A binder for this site on the bacterial ribonuclease VapC has to deal with two kinds of chemistry at once. Greasy side chains and proline rings lie along the target's helices and a connecting loop, interspersed with positively charged arginines and a lysine. The problem is to cover the nonpolar surface while leaving those charges a partner or access to water.

The target's sequence: MTVAPTHLLDTSVYSQVLKPRPLPSVVRRWQQLGDDRLAISSICEAELLYGLALRGSERLYASYERALKDRLRMFAVDRAVAVAFAASKAAQREKGRMVADLDLLIAATAKAHGLVVATTNAKHFNLLEGLAVEDWSQ

The starting design, a 91-residue minibinder: DPDYERMVRGIQAFALMSRFYAIYSAYENGKLPEMSEKEKRESRALARTLIRKIENGEFDDPLNDDPELAARDYAEQLREAKRTLAALEAL

A model of the two together, with the target as the first chain:
Amino acid sequence: MTVAPTHLLDTSVYSQVLKPRPLPSVVRRWQQLGDDRLAISSICEAELLYGLALRGSERLYASYERALKDRLRMFAVDRAVAVAFAASKAAQREKGRMVADLDLLIAATAKAHGLVVATTNAKHFNLLEGLAVEDWSQ
Amino acid sequence: DPDYERMVRGIQAFALMSRFYAIYSAYENGKLPEMSEKEKRESRALARTLIRKIENGEFDDPLNDDPELAARDYAEQLREAKRTLAALEAL
């Protein structure tokens, strides 16, 4: 029986598997929940893959394939996410705020699927209304 | 390739710490005595390895983008690992 995800990782958490000095606080929470409770957006995957592409190494990519590729459930930017994104961006503009589009898309994915955002950069998400956020740097 | 070597170290570190936190969960829940003798030996070895690596600075990375957070986290992990090892050695 497959369990449902409860948490959506942003890139600051997701990338920890590949970081040379992973944060114990992140590793602990990841282990406590287990892979089956964790998801990413396709935006988070794109950001991680961009970082690998900048280095251009087949060995780096092979390591990503063994350690991380297909490890977690991934949600696409579908219509439900697009609707949530448009609403959130409009609300931020109304308040005179500018939040990065990629962060808004990650947040919209979490809202569309009822997930908690796990991040080490909670301030990136704290101003977004209706979003459950956990700070995994604590 | 230094980027490759750094990534491999990170993958190994993440895996080691994840295995440690499984043991730490058993410690927190009073379940260490329920381990087999093989599991106890492996858990003591793993905790000793983690302690040694932290104390020897093997996880240090000069390109770390948040050194204060890392220092706090590793100090706490070191305390956790030492408590867990002491509990395993008392069995």

All structures here are computed, and the effect of each substitution is inferred from a model rather than measured. Each step changes one binder residue in the running best, which begins as the starting design.

## Step 1: Asp65→Glu

Asp65, in a binder loop, forms a salt bridge with the target's Lys19. With glutamate there, the design is predicted to bind more weakly, so aspartate stays.

Glu65 finds no lasting partner, and nearby Asp60 loses its salt bridge to the target's Arg21. The charge is unchanged, which suggests that the extra length disturbs how the loop sits.

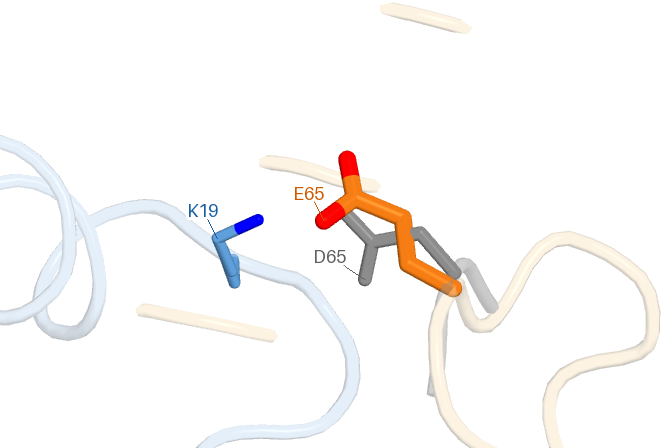
Asp65→Glu beside Lys19, with the old side chain in gray, the new one in orange and target residues in blue. Dashes in these pictures mark polar contacts in a single prediction; the discussion ignores those that don't recur across predictions.

## Step 2: Phe14→Asn

Phe14, on the binder's first helix, nestles among the target's Gln16, Val17, Pro22, Val27 and Trp30. The asparagine variant is predicted to bind far more weakly and is dropped.

The model cannot place it reliably on the target. A small polar amide is probably a poor filler for this largely nonpolar pocket.

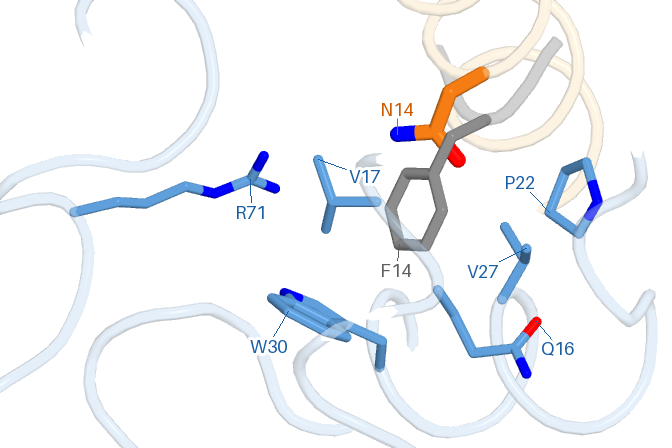
Phe14→Asn overlaid on the earlier pose, with the target's Gln16, Val17, Pro22, Val27 and Trp30.

## Step 3: Asp60→Trp

In the binder's loop, Asp60 pairs its negative charge with the target's Arg21. Tryptophan makes predicted binding much weaker, and Asp60 remains.

No dependable bound structure emerges. Losing the charge, adding a bulky ring to the loop, or both could be responsible.

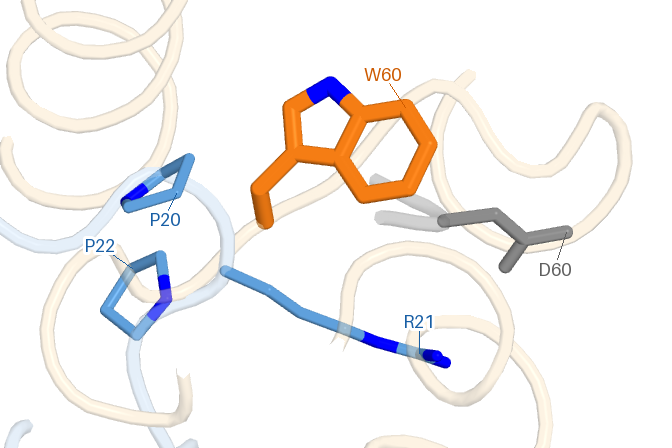
Asp60→Trp superimposed on the earlier pose, near the target's Pro20, Arg21 and Pro22.

## Step 4: Phe14→Trp

This substitution puts a larger aromatic in the pocket where Phe14 meets the target's Val17, Val27 and Trp30. The design is predicted to bind more weakly, so phenylalanine is kept.

Trp14 touches the same residues, but the binder's Ile11 loses contact with the target's Leu18 and Ser63. The bigger ring may fit only by nudging the helix out of place.

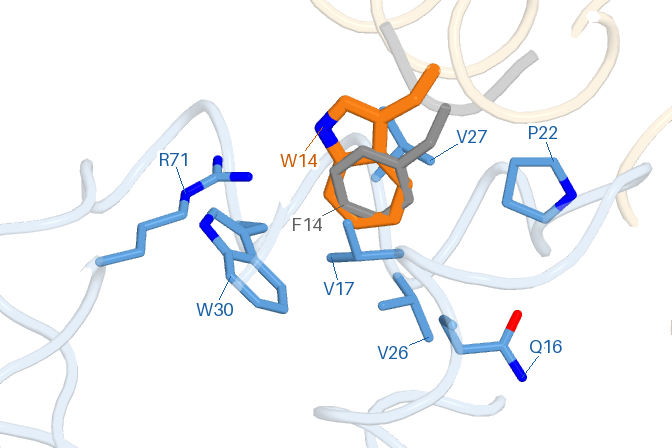
Phe14→Trp among the target's Gln16, Val17, Pro22, Val27 and Trp30.

## Step 5: Ser18→Asn

Ser18, on the first helix, only grazes the target's Val27 and Gln31. Predicted binding weakens with asparagine, and the substitution is set aside.

Asn18 rests against Gln31, and the binder's Glu28 gains a salt bridge to the target's Arg28. Meanwhile, binder residues Asp60, Asp61 and Ala70 lose contacts with the target's Pro20 and Arg21, a trade that may be unfavorable.

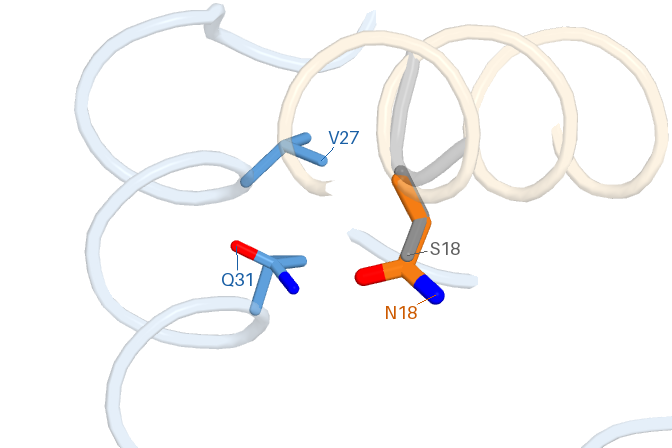
Ser18→Asn next to the target's Val27 and Gln31.

## Step 6: Asp61→Tyr

Asp61 lies in the binder's loop, against the target's Pro20. The tyrosine version is predicted to bind far more weakly and goes no further.

Its position on the target is uncertain. Aromatic rings often stack well on proline, but this spot may lack the room, or the loop may need aspartate to hold its shape.

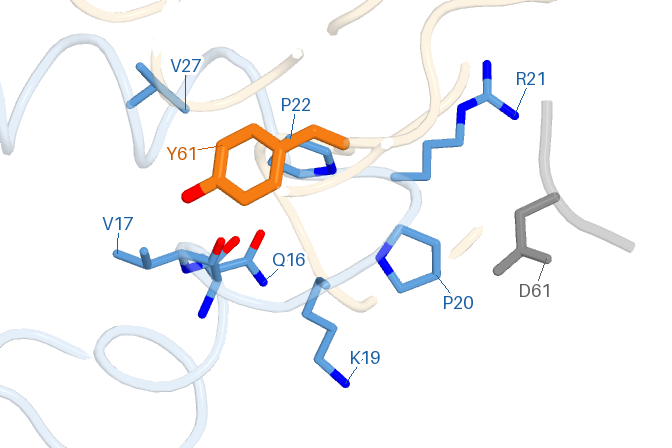
Asp61→Tyr laid over the earlier pose, by the target's Lys19, Pro20, Arg21 and Pro22.

## Step 7: Ala70→Thr

Ala70, on the binder's third helix, touches the target's Arg21. With threonine, the design is predicted to bind more tightly and becomes the running best.

Thr70 keeps that contact and also reaches the target's Leu23, so its branched side chain probably fills space that alanine left empty. The salt bridge from the binder's Asp65 to Lys19 disappears, suggesting that this pair is dispensable.

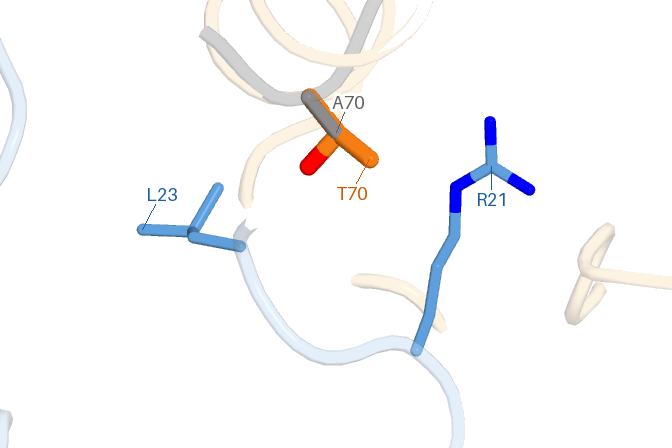
Ala70→Thr with the target's Arg21 and Leu23.

## Step 8: Asp3→Glu

Near the start of the first helix, Asp3 forms a salt bridge with the target's Arg55 and touches Leu60. Glutamate leaves predicted binding about the same, so Asp3 stays.

Glu3 preserves the salt bridge but gives up Leu60. Either acid seems able to meet the flexible arginine.

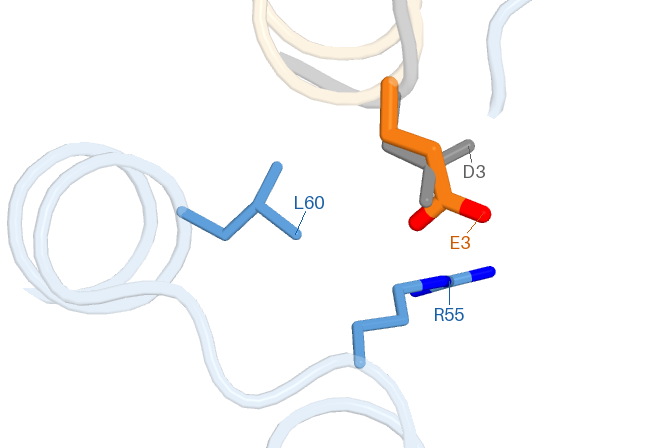
Asp3→Glu beside the target's Arg55 and Leu60.

## Step 9: Glu80→Trp

Glu80, on the third helix, is only just in reach of the target's Arg28. Tryptophan is predicted to make the design bind far more weakly and is not adopted.

The new ring does lie against Arg28, and that contact alone does not explain the size of the drop. An acid may simply suit this positive neighborhood better than a large, neutral group.

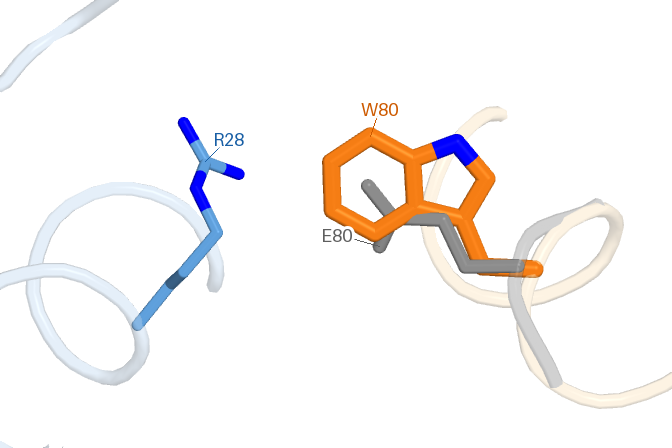
Glu80→Trp alongside the target's Arg28.

## Step 10: Tyr24→Phe

Tyr24, on the first helix, has no consistent contact with the target. Removing its hydroxyl makes little difference to predicted binding, and tyrosine is retained.

Phe24 leans on the target's Arg28, but neither this contact nor the missing hydroxyl appears to count for much.

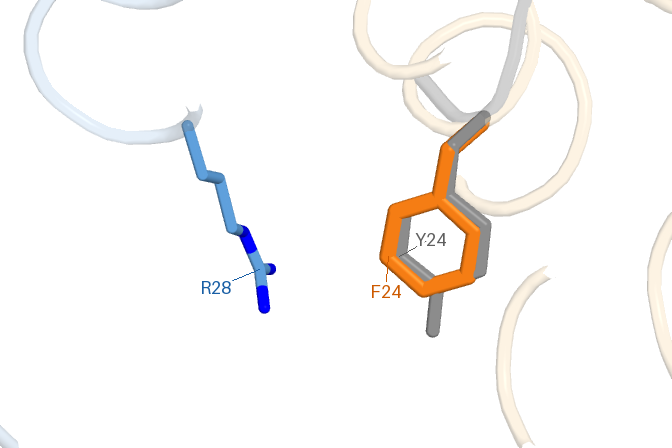
Tyr24→Phe near the target's Arg28.

## Step 11: Phe14→Tyr

Here a hydroxyl is added to the ring that sits among the target's Gln16, Val17, Pro22, Val27 and Trp30. The result is predicted to bind more weakly, leaving Phe14 in place.

Tyr14 has the same neighbors, so the contacts offer no explanation. Together with asparagine and tryptophan, it suggests a pocket that prefers a nonpolar ring of phenylalanine's size.

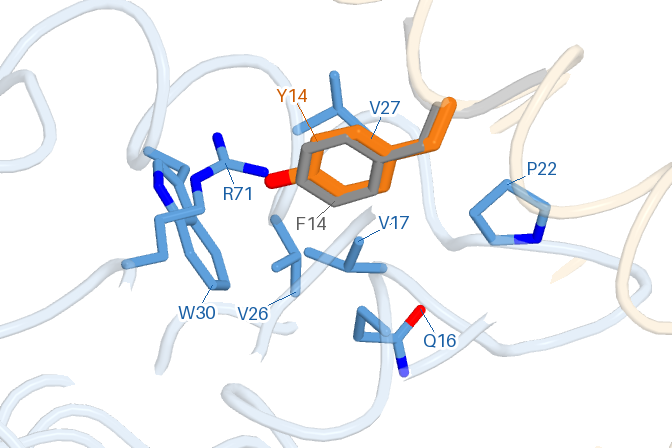
Tyr14 in place of Phe14, with the target's Gln16, Val17, Pro22, Val27 and Trp30.

## Step 12: Asp60→Tyr

Tyrosine replaces the loop aspartate that pairs with the target's Arg21. Predicted binding falls sharply, and the running best keeps Asp60.

As with tryptophan, the model settles on no convincing complex. Both replacements are large and uncharged, so they cannot tell us whether size or charge matters more.

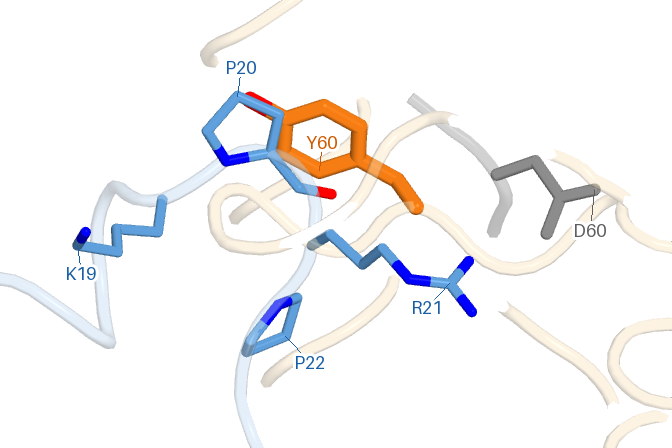
Asp60→Tyr overlaid on the earlier pose, with the target's Lys19, Pro20, Arg21 and Pro22.

## Step 13: Thr70→Val

Thr70 touches the target's Arg21 and Leu23, and valine swaps its hydroxyl for a methyl. The two designs are predicted to bind about equally well, so threonine carries forward.

Val70 contacts only Arg21. Threonine's advantage over alanine therefore probably comes from its small, branched shape, with neither the hydroxyl nor the Leu23 contact essential.

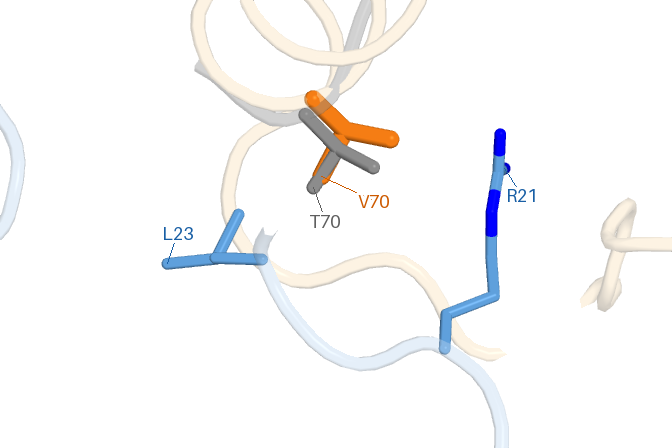
Thr70→Val with the target's Arg21 and Leu23.

## Step 14: Tyr4→Asp

Tyr4, on the first helix, lies against the target's Arg59. With aspartate, the design is predicted to bind much more weakly, and Tyr4 stays.

Asp4 hydrogen-bonds to the target's Ser57 instead of pairing with Arg59, while the binder's Asp3 and Met7 lose contact with Leu60 and Ser63, respectively. The broad ring likely helps seat this end of the helix in a way a short acid cannot.

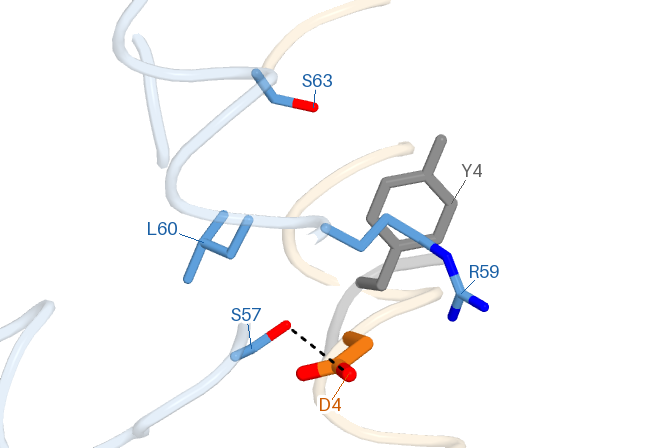
Tyr4→Asp near the target's Ser57, Arg59, Leu60 and Ser63.

## Step 15: Tyr74→Gln

From the third helix, Tyr74 presses against the target's Arg21 and Pro24 and hydrogen-bonds to the backbone of Pro22. Glutamine brings a large loss in predicted binding and is discarded.

Gln74 makes only a hydrogen bond to Arg21. Tyrosine probably suits this spot because it offers the target's loop both a flat surface and a well-placed hydroxyl.

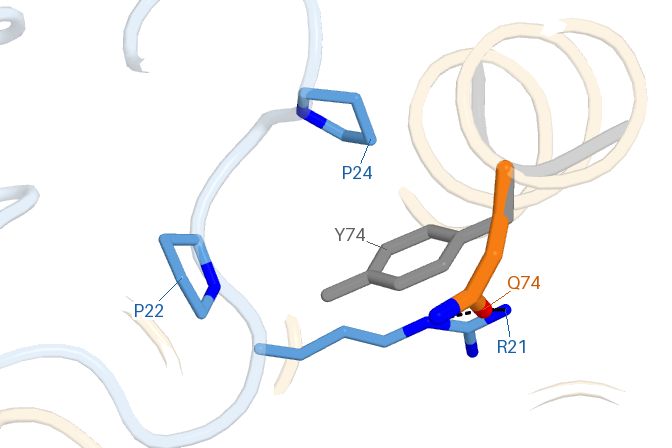
Tyr74→Gln with the target's Arg21, Pro22 and Pro24.

## Step 16: Asp73→Gln

Asp73, also on the third helix, touches the target's Pro24 and hydrogen-bonds to both the side chain and backbone of Ser25. The glutamine variant is predicted to bind more tightly and takes over as the running best.

Gln73 keeps these interactions and adds a hydrogen bond to the backbone of the target's Ser137, although the binder's Leu69 loses touch with that serine. Longer reach and an amide that can donate hydrogen bonds as well as accept them are plausible reasons for the gain.

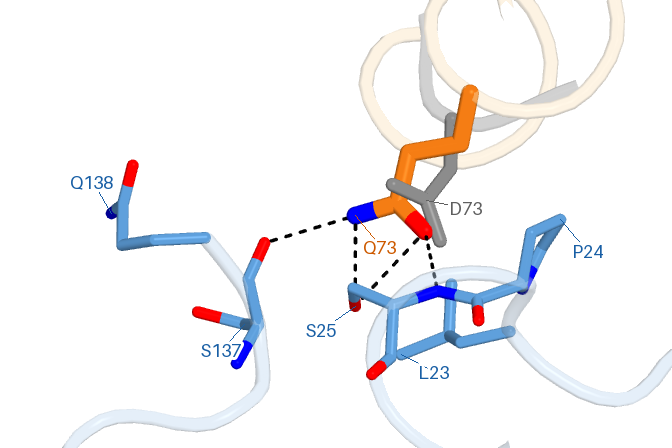
Asp73→Gln among the target's Leu23, Pro24, Ser25, Ser137 and Gln138.

## Step 17: Ser18→Arg

Arginine replaces the serine that brushes the target's Val27 and Gln31. Predicted binding is essentially unchanged, so Ser18 remains.

Arg18 lies against Val27, hydrogen-bonds to Gln31 and forms a salt bridge with the target's Asp35, but it also approaches the target's Arg71. That repulsion may cancel the gains. As with asparagine, more contact here does not translate into tighter predicted binding.

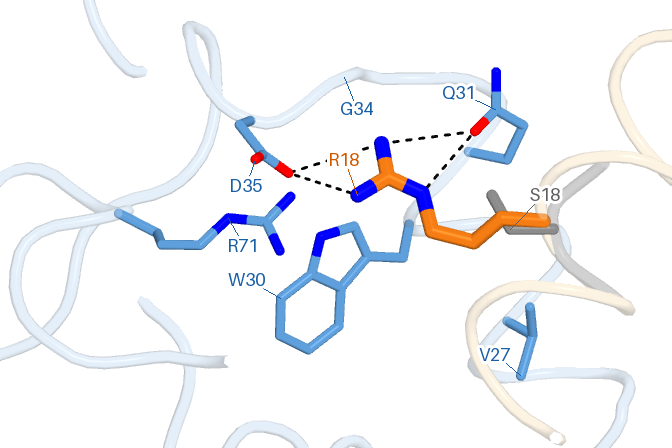
Ser18→Arg near the target's Val27, Gln31, Asp35 and Arg71.

## Step 18: Gln77→Tyr

Gln77, on the third helix, rests against the target's Pro24. Tyrosine yields a design predicted to bind far more weakly, and glutamine is kept.

The model finds no trustworthy arrangement for the pair. The binder's Tyr21, Gln73 and Tyr74 already surround Pro24, so another ring may overcrowd it.

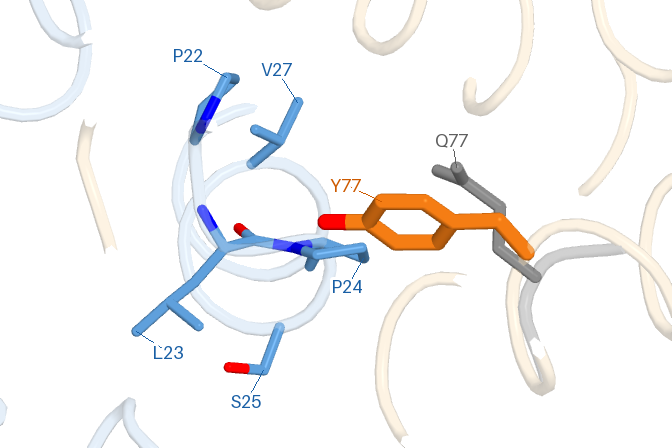
Gln77→Tyr superimposed on the earlier pose, with the target's Pro22, Leu23, Pro24, Ser25 and Val27.

## The resulting design

The best design overall carries Ala70→Thr and Asp73→Gln. It is predicted to bind far more tightly than the starting design, and its interface is modelled with confidence.

Its sequence: DPDYERMVRGIQAFALMSRFYAIYSAYENGKLPEMSEKEKRESRALARTLIRKIENGEFDDPLNDDPELTARQYAEQLREAKRTLAALEAL

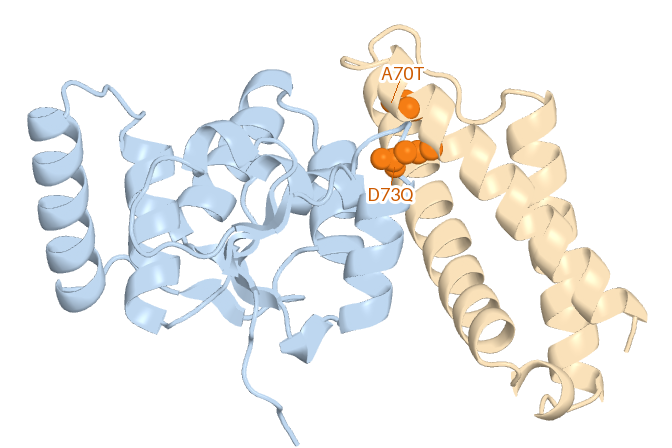
The final complex, with the target in pale blue, the binder in pale orange and the changed side chains as orange spheres.

## What this target wants

On the binder's first helix, the predictions favor phenylalanine at position 14, in the pocket by the target's Val17, Val27 and Trp30, and tyrosine over aspartate at position 4, against Arg59. Either acid serves at position 3. The binder's Met7, Ile11, Met17 and Tyr21 also cover nonpolar surface, though they were never varied.

Around the target's stretch from Pro20 to Ser25, the predictions favor aspartates at binder positions 60 and 61, a small branched residue at 70, glutamine at 73 and tyrosine at 74. Position 73 rewards a side chain that can bridge the target's Ser25 and Ser137.

They disfavor large aromatics at binder positions 60, 61, 77 and 80, asparagine at 18, a longer acid at 65, and extra size or polarity at 14. New contacts alone are a poor guide here: the predicted gains come from modestly larger side chains that keep their existing partners.